# Mutating a minibinder against an Hpt domain-containing protein

The target is an Hpt domain-containing protein from Lutimaribacter.

Target sequence: MKTAEARDTSGQLEQAIEGLRQKFLRELDERIFAFEDAMAQIRNGSNTQHALRHIHAMAHKQAGIAPSLGFAQIGEISRDLEGKIEKTLSDPDCAEKHQAWHKSLELLLDEMEQQLPDLA

Starting binder: MLEEVRRLPPEERRRLRRFVEEFSAGRPMAAYAIKKATPSPELQRLMLVFRRAVRKYGPAPVRPLV

Structure prediction before any mutation:
């Protein structure tokens, strides 16, 4: 039989995780627009390296956070995008590498949009 | 013009049009600022519909629907 103290600690952990999950969902829509903005900067051809690094930073953070909050698919696609951006930064004139991160980001945005409360 | 857009109050229709214009012109954070000002649930849904449509099909086929 679990002690009352052990059960209370488990319940407090579950509430903390749920709080982080709700925060992740509240911020999700703004993050989608931030990804879209970085994409637009690359399409416009100004500050391309800066915009790629911004996508990388956002993807890296999301890949680290999303799986533990129950968003495994968002985490997986974010990690894939992170890797493709790294390859593009190492070879920034390669059209195929640009196509690869762009397709991965479109897939990520589709997945993030599926988790928005208005669609779920 | 999509029927759902036609049924919006005039001020919300103008707001949706500005949102789509800013997003289509490559200014997503300006579009977000327009969205963030507490839209009705229907306007919020239509903003999502049109954002996804512009991403998938480009702005030209979307423009006449707004």
């Amino acid at each position: 039989m679990k002690t009352a103290e052990a059960r209370d600690t488990s319940g407090q952990l579950e509430q903390a995780i749920e709080g982080l999950r709700q925060k992740f969902l509240r911020e999700l829509d703004e993050r989608i627009f931030a990804f879209e903005d970085a994409m637009a900067q690359i399409r416009n051809g100004s500050n391309t390296q800066h915009a790629l690094r911004h996508i990388h930073a956002m993807a890296h953070k999301q890949a680290g956070i999303a799986p533990s909050l129950g968003f495994a698919q968002i985490g997986e696609i974010s990690r894939d995008l992170e890797g493709k951006i790294e390859k593009t930064l190492s070879d920034p004139d390669c059209a195929e590498k640009h196509q690869a991160w762009h397709k991965s980001l479109e897939l990520l945005l589709d997945e993030m949009e599926q988790q928005l409360p208005d669609l779920a | 013009m999509l029927e759902e857009v036609r049924r919006l109050p005039p001020e919300e229709r103008r707001r949706l049009r500005r949102f789509v214009e800013e997003f289509s012109a490559g200014r997503p954070m300006a579009a977000y600022a327009i969205k963030k000002a507490t839209p009705s649930p229907e306007l919020q849904r239509l903003m999502l519909v049109f954002r996804r449509a512009v991403r998938k099909y480009g702005p030209a086929p979307v423009r006449p629907l707004v």

All structures and binding changes described here are computational predictions, unconfirmed by measurement.

## Step 1

Q: Binder L48, in helix 4, rests against target E113 and L116. What does L to P at position 48 do?

A: The mutation is computed to be strongly unfavorable, and the starting design stays. P48 makes no lasting target contact. Proline lacks leucine's reach and probably distorts the helix.

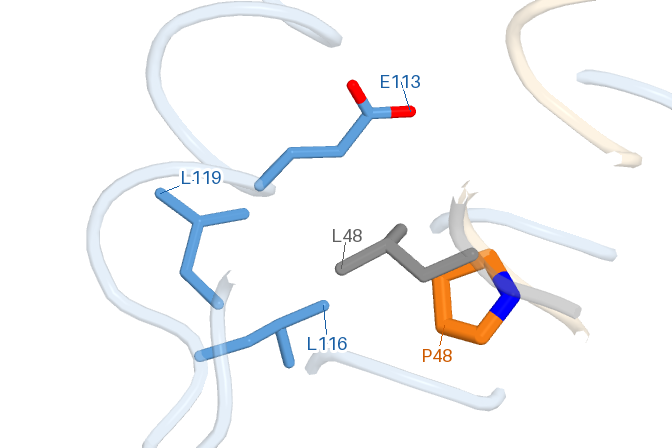
L to P at position 48 near target E113, L116 and L119, with the old side chain gray, the new orange and the target blue. These views use one predicted model apiece and draw its polar contacts as dashes; some don't hold up in repeat predictions, and the text doesn't count them.

## Step 2

Q: Binder M29, in helix 3, lies against target F33 and D37. What about M to Y at position 29?

A: This is computed to be highly unfavorable and is dropped. No reliable binding arrangement emerges. A rigid ring may not fit where flexible methionine does.

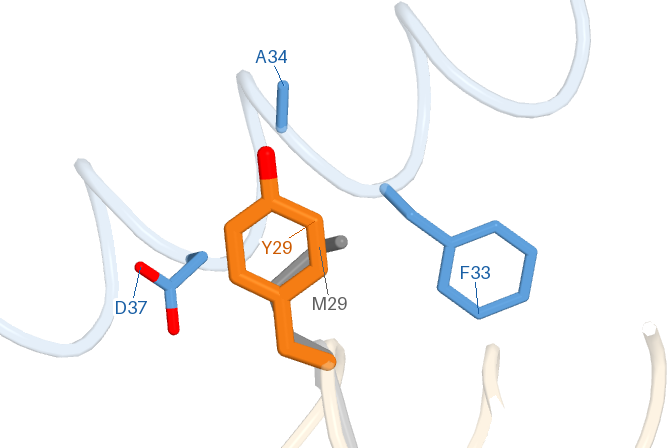
M to Y at position 29, with target F33, A34 and D37.

## Step 3

Q: Binder R55, in helix 4, forms salt bridges with target E36, D110 and E113 and touches L109. How does R to N at position 55 fare?

A: It is computed to be very unfavorable and is discarded. The binder's placement becomes uncertain. Short, neutral asparagine presumably cannot span this acidic cluster or balance its charge.

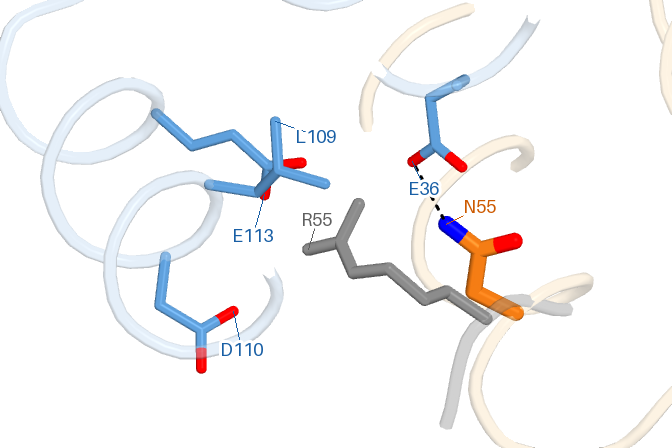
R to N at position 55, with target E36, L109, D110 and E113.

## Step 4

Q: Binder F23, in helix 2, contacts target F33 and E36, while binder R55 bridges the acidic cluster. What follows from F to M at position 23 with R to E at position 55?

A: The pair is computed to be strongly unfavorable and is not kept. No dependable complex is modelled. Glutamate among acids likely causes repulsion, though the lost aromatic ring may also matter.

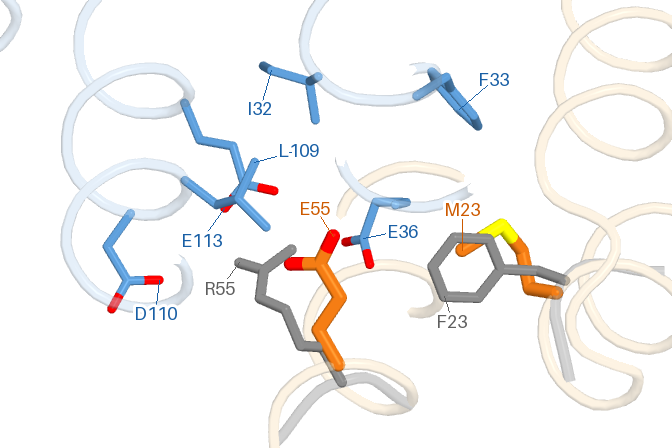
R to E at position 55 and F to M at position 23, overlaid on the earlier pose, with target I32, F33, E36, L109, D110 and E113.

## Step 5

Q: Binder Y57, in helix 4, has no lasting target contact. What happens with Y to R at position 57?

A: The mutation is computed to be favorable, giving the best design so far. R57 sits near target R43, a like-charge pairing that cannot explain the gain. The benefit may be indirect: binder M29 gains a backbone hydrogen bond to target D37, and binder R51 switches a salt bridge from target E113 to E36.

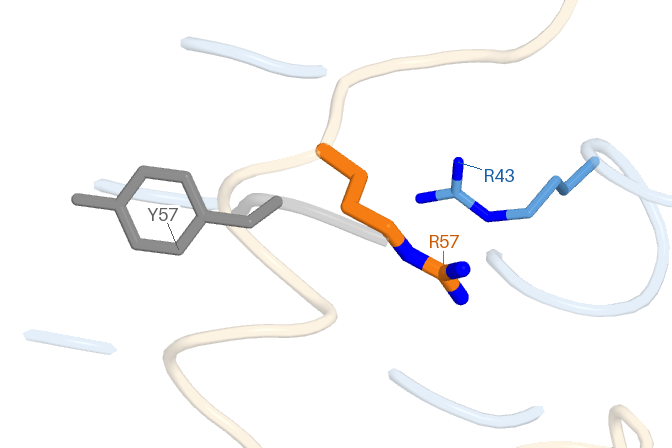
Y to R at position 57 near target R43, with the old binder overlaid on the new pose.

## Step 6

Q: Binder F23 contacts target F33 and E36, and binder K56, in helix 4, grazes target E106 and D110. What about F to N at position 23 with K to H at position 56?

A: Together they are computed to be highly unfavorable, and both are dropped. The binder finds no convincing placement. Losing aromatic packing or a positive charge near acids could each be responsible.

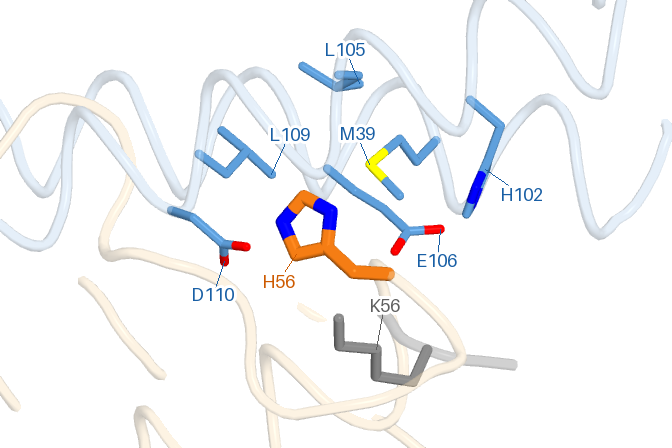
K to H at position 56, overlaid on the earlier pose, with target M39, H102, L105, E106, L109 and D110.

## Step 7

Q: Binder A60, in a loop, touches target R43. What does A to E at position 60 do?

A: It is computed to be roughly neutral and is not adopted. Despite their opposite charges, E60 only brushes target R43 and forms no salt bridge.

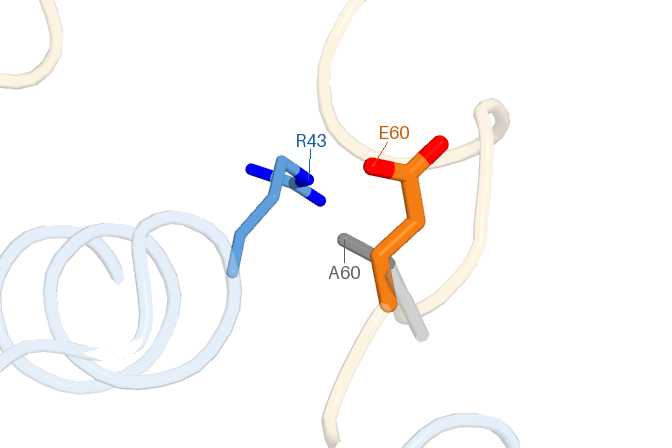
A to E at position 60, with target R43.

## Step 8

Q: Binder P28, in helix 3, nestles against target E36, D37 and A40. How does P to L at position 28 fare?

A: The change is computed to be very unfavorable, so proline stays. L28 still meets target E36 and D37 but loses A40, and the binder shifts, breaking its M29 backbone hydrogen bond. Compact proline probably allows a closer fit.

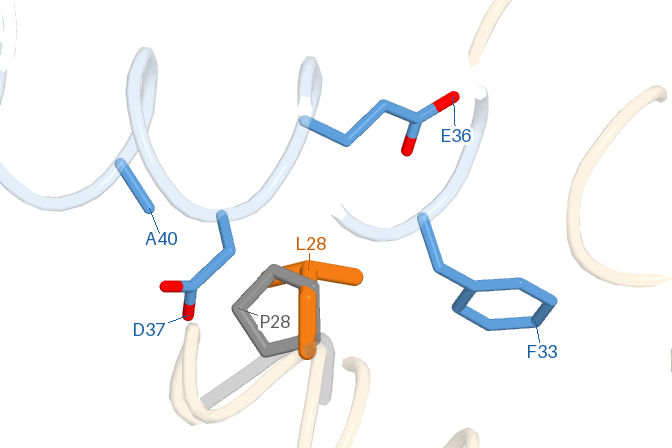
P to L at position 28, with target F33, E36, D37 and A40.

## Step 9

Q: Binder M29 contacts target F33, A34 and D37, and the binder's loop residue P59 touches target Q99 and H102. What comes of M to H at position 29 with P to S at position 59?

A: This pair is computed to be strongly unfavorable and is discarded. The binder moves, H29 hydrogen-bonds to target D37 but loses methionine's packing, and S59 skims target H102 and E106. Lost nonpolar contact at either position could be the cause.

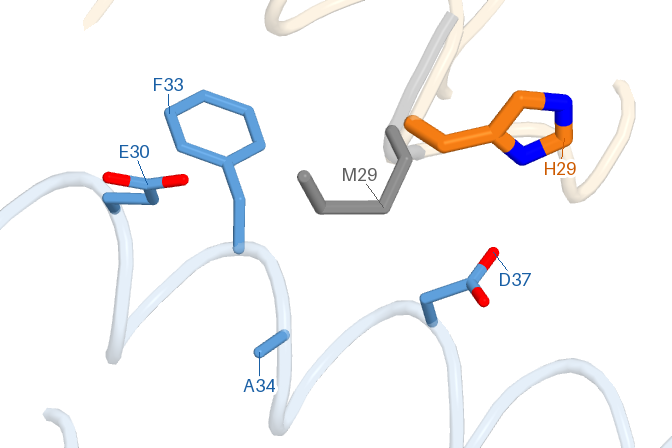
M to H at position 29, with target E30, F33, A34 and D37.

## Step 10

Q: The binder's loop residue R63 has no persistent target partner. What about R to Y at position 63?

A: It is computed to be highly unfavorable and is not kept. No reliable complex emerges. The contacts do not explain this, though losing positive charge near an acidic target might contribute.

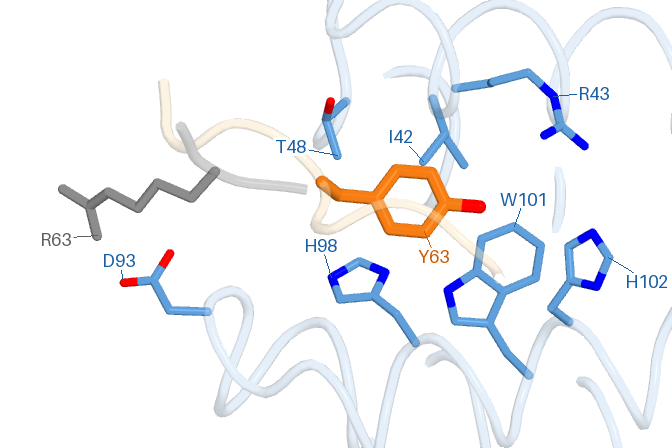
R to Y at position 63, overlaid on the earlier pose, with target I42, R43, T48, D93, H98, W101 and H102.

## Step 11

Q: In helix 3, binder Y32 lies against target E30 and F33, while binder K35 touches target F33 and forms a salt bridge with D29. What do Y to L at position 32 and K to H at position 35 do?

A: The combination is computed to be unfavorable and is dropped. L32 keeps tyrosine's partners, while H35 touches only target F33. Leucine may cover this surface less well, but the two effects cannot be separated.

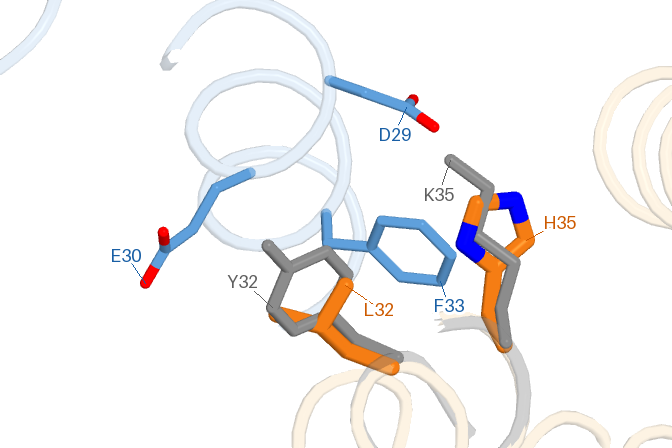
Y to L at position 32 and K to H at position 35, with target D29, E30 and F33.

## Step 12

Q: Binder Y32 contacts target E30 and F33, and binder K56 lightly touches target E106 and D110. How about Y to V at position 32 with K to N at position 56?

A: These are computed to be very unfavorable, and neither is kept. The modelled placement is unreliable. Valine's short reach, the lost lysine charge, or both may be to blame.

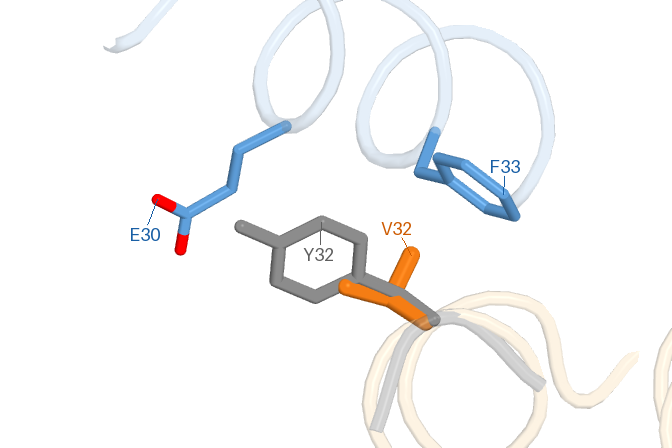
Y to V at position 32, overlaid on the earlier pose, with target E30 and F33.

## Step 13

Q: Binder P28 meets target E36, D37 and A40, and binder R52, in helix 4, forms a salt bridge with target E113. What follows from P to L at position 28 with R to N at position 52?

A: The pair is computed to be strongly unfavorable and is set aside. No convincing complex is modelled. Leucine alone was already costly in step 8, so this says little about position 52.

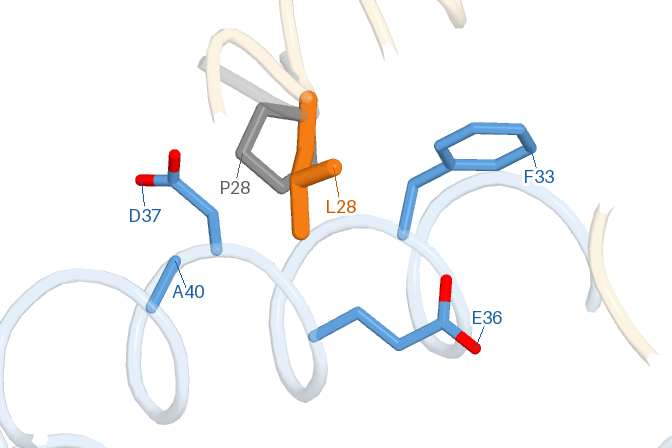
P to L at position 28, with target F33, E36, D37 and A40.

## Step 14

Q: Binder A60 still touches target R43. What does A to L at position 60 do?

A: This mutation is computed to be highly unfavorable, so alanine stays. L60 only grazes target Q99 and H102, and the binder loses its M29 hydrogen bond to target D37 and its R51 salt bridge to target E36. Since glutamate was tolerated, a large hydrophobic group seems a likelier problem than size alone.

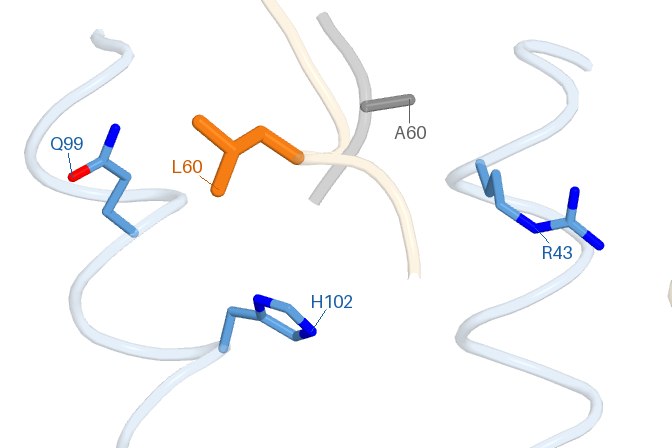
A to L at position 60, with target R43, Q99 and H102.

## Step 15

Q: Binder K35 pairs with target D29 and touches F33. What happens with K to M at position 35?

A: The change is computed to be favorable and becomes the best design so far. M35 gives up the salt bridge but keeps target F33. The binder shifts, so that its Y32 hydrogen-bonds to target D29 and its L48 reaches target F33. Better nonpolar packing around that ring plausibly outweighs the lost charge pair.

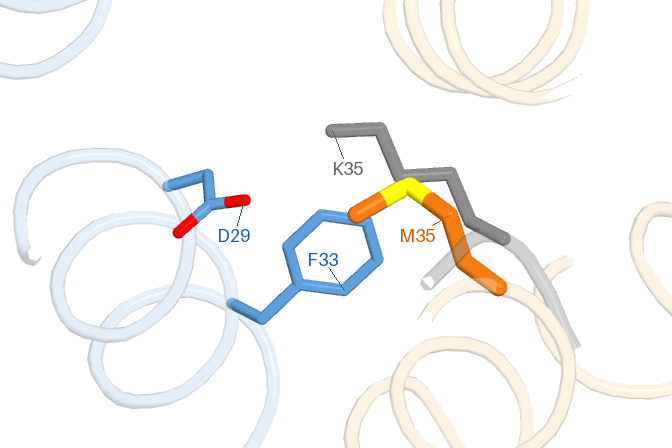
K to M at position 35, with target D29 and F33.

## Step 16

Q: Binder Y32 now hydrogen-bonds to target D29 and lies against D29, E30 and F33. How does Y to R at position 32 fare?

A: It is computed to be very unfavorable and is discarded. R32 gains a salt bridge to target E30 but loses D29. The binder shifts, and its R52 and K56 lose salt bridges to target D110 and E106. Charge apparently cannot replace tyrosine's fit.

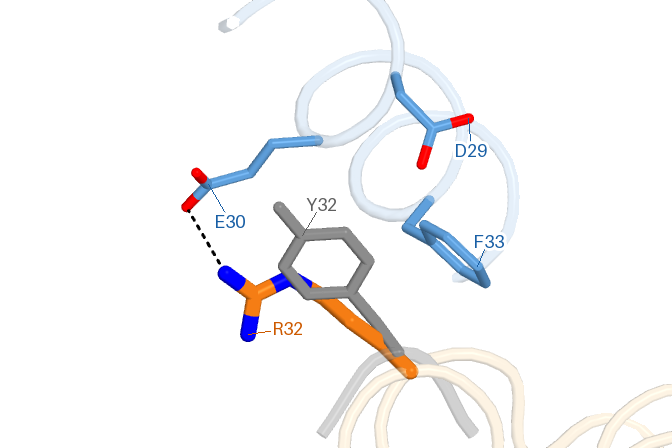
Y to R at position 32, with target D29, E30 and F33.

## Step 17

Q: With binder Y32 against the same target D29, E30 and F33, what about Y to M at position 32?

A: The mutation is computed to be strongly unfavorable, and tyrosine stays. M32 touches target E30 and F33 but loses D29. Taken together, the variants here suggest that tyrosine's broad ring, and perhaps its hydroxyl, suit this surface.

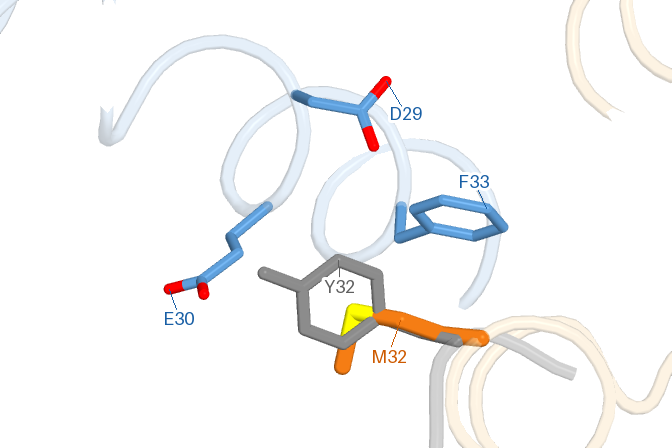
Y to M at position 32, with target D29, E30 and F33.

## Step 18

Q: In the best design so far, neither binder Q44, in helix 4, nor binder A60 has a lasting target contact. What do Q to R at position 44 and A to E at position 60 do?

A: The pair is computed to be favorable, and both are kept. R44 forms a salt bridge with target D118, E60 rests against target H102, and binder L48 gains contact with target L116. The new salt bridge is a plausible cause, but E60 was tried alone only in an earlier design, so neither mutation can take sole credit.

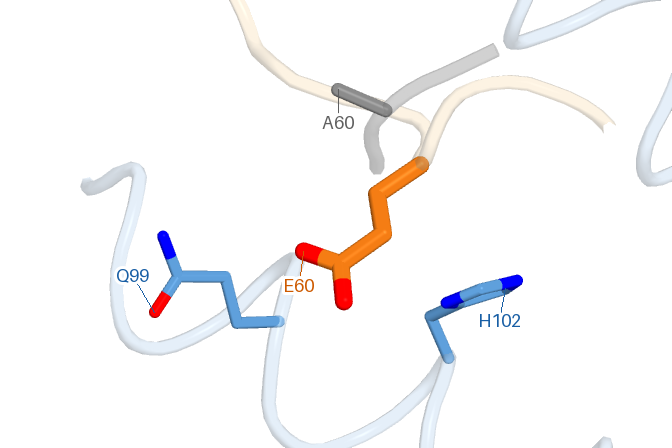
A to E at position 60 near target Q99 and H102, with the old binder overlaid on the new pose.

## What this target wants from a binder

The best design overall carries R44, M35, R57 and E60, and is predicted to bind far better than the start.

Final binder: MLEEVRRLPPEERRRLRRFVEEFSAGRPMAAYAIMKATPSPELRRLMLVFRRAVRKRGPEPVRPLV

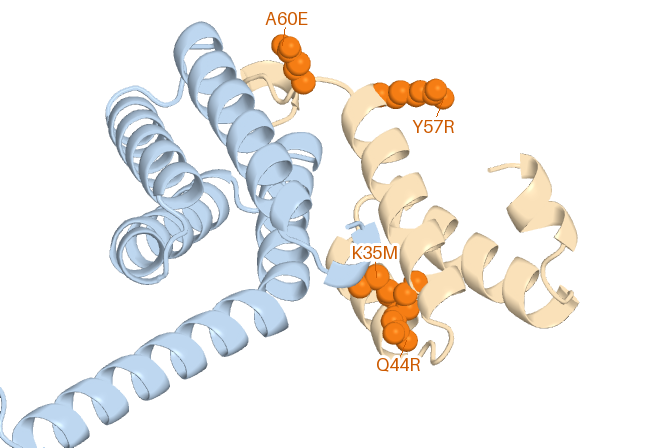
The final complex, with the target pale blue, the binder pale orange and the mutated side chains as orange spheres.

The predictions favor a nonpolar cluster around target F33, built from binder F19, F23, M29, Y32, M35 and L48. They prefer compact proline at binder position 28, flexible methionine at 29 and 35, and tyrosine at 32, where it also hydrogen-bonds to target D29.

They also favor long, positive side chains along helix 4. Binder R55 is central, bridging target E36, E106, D110 and E113, with binder R51, R52 and K56 alongside and R44 reaching target D118. Arginine is preferred at binder positions 57 and 63 too, for less clear reasons, although R63 pairs with target D93 in the final model.

The predictions argue against proline at binder position 48, leucine at 28 or 60, rings at 29, replacing Y32, and removing or reversing the charge at 55. A salt bridge is not automatically worth more than the packing it competes with.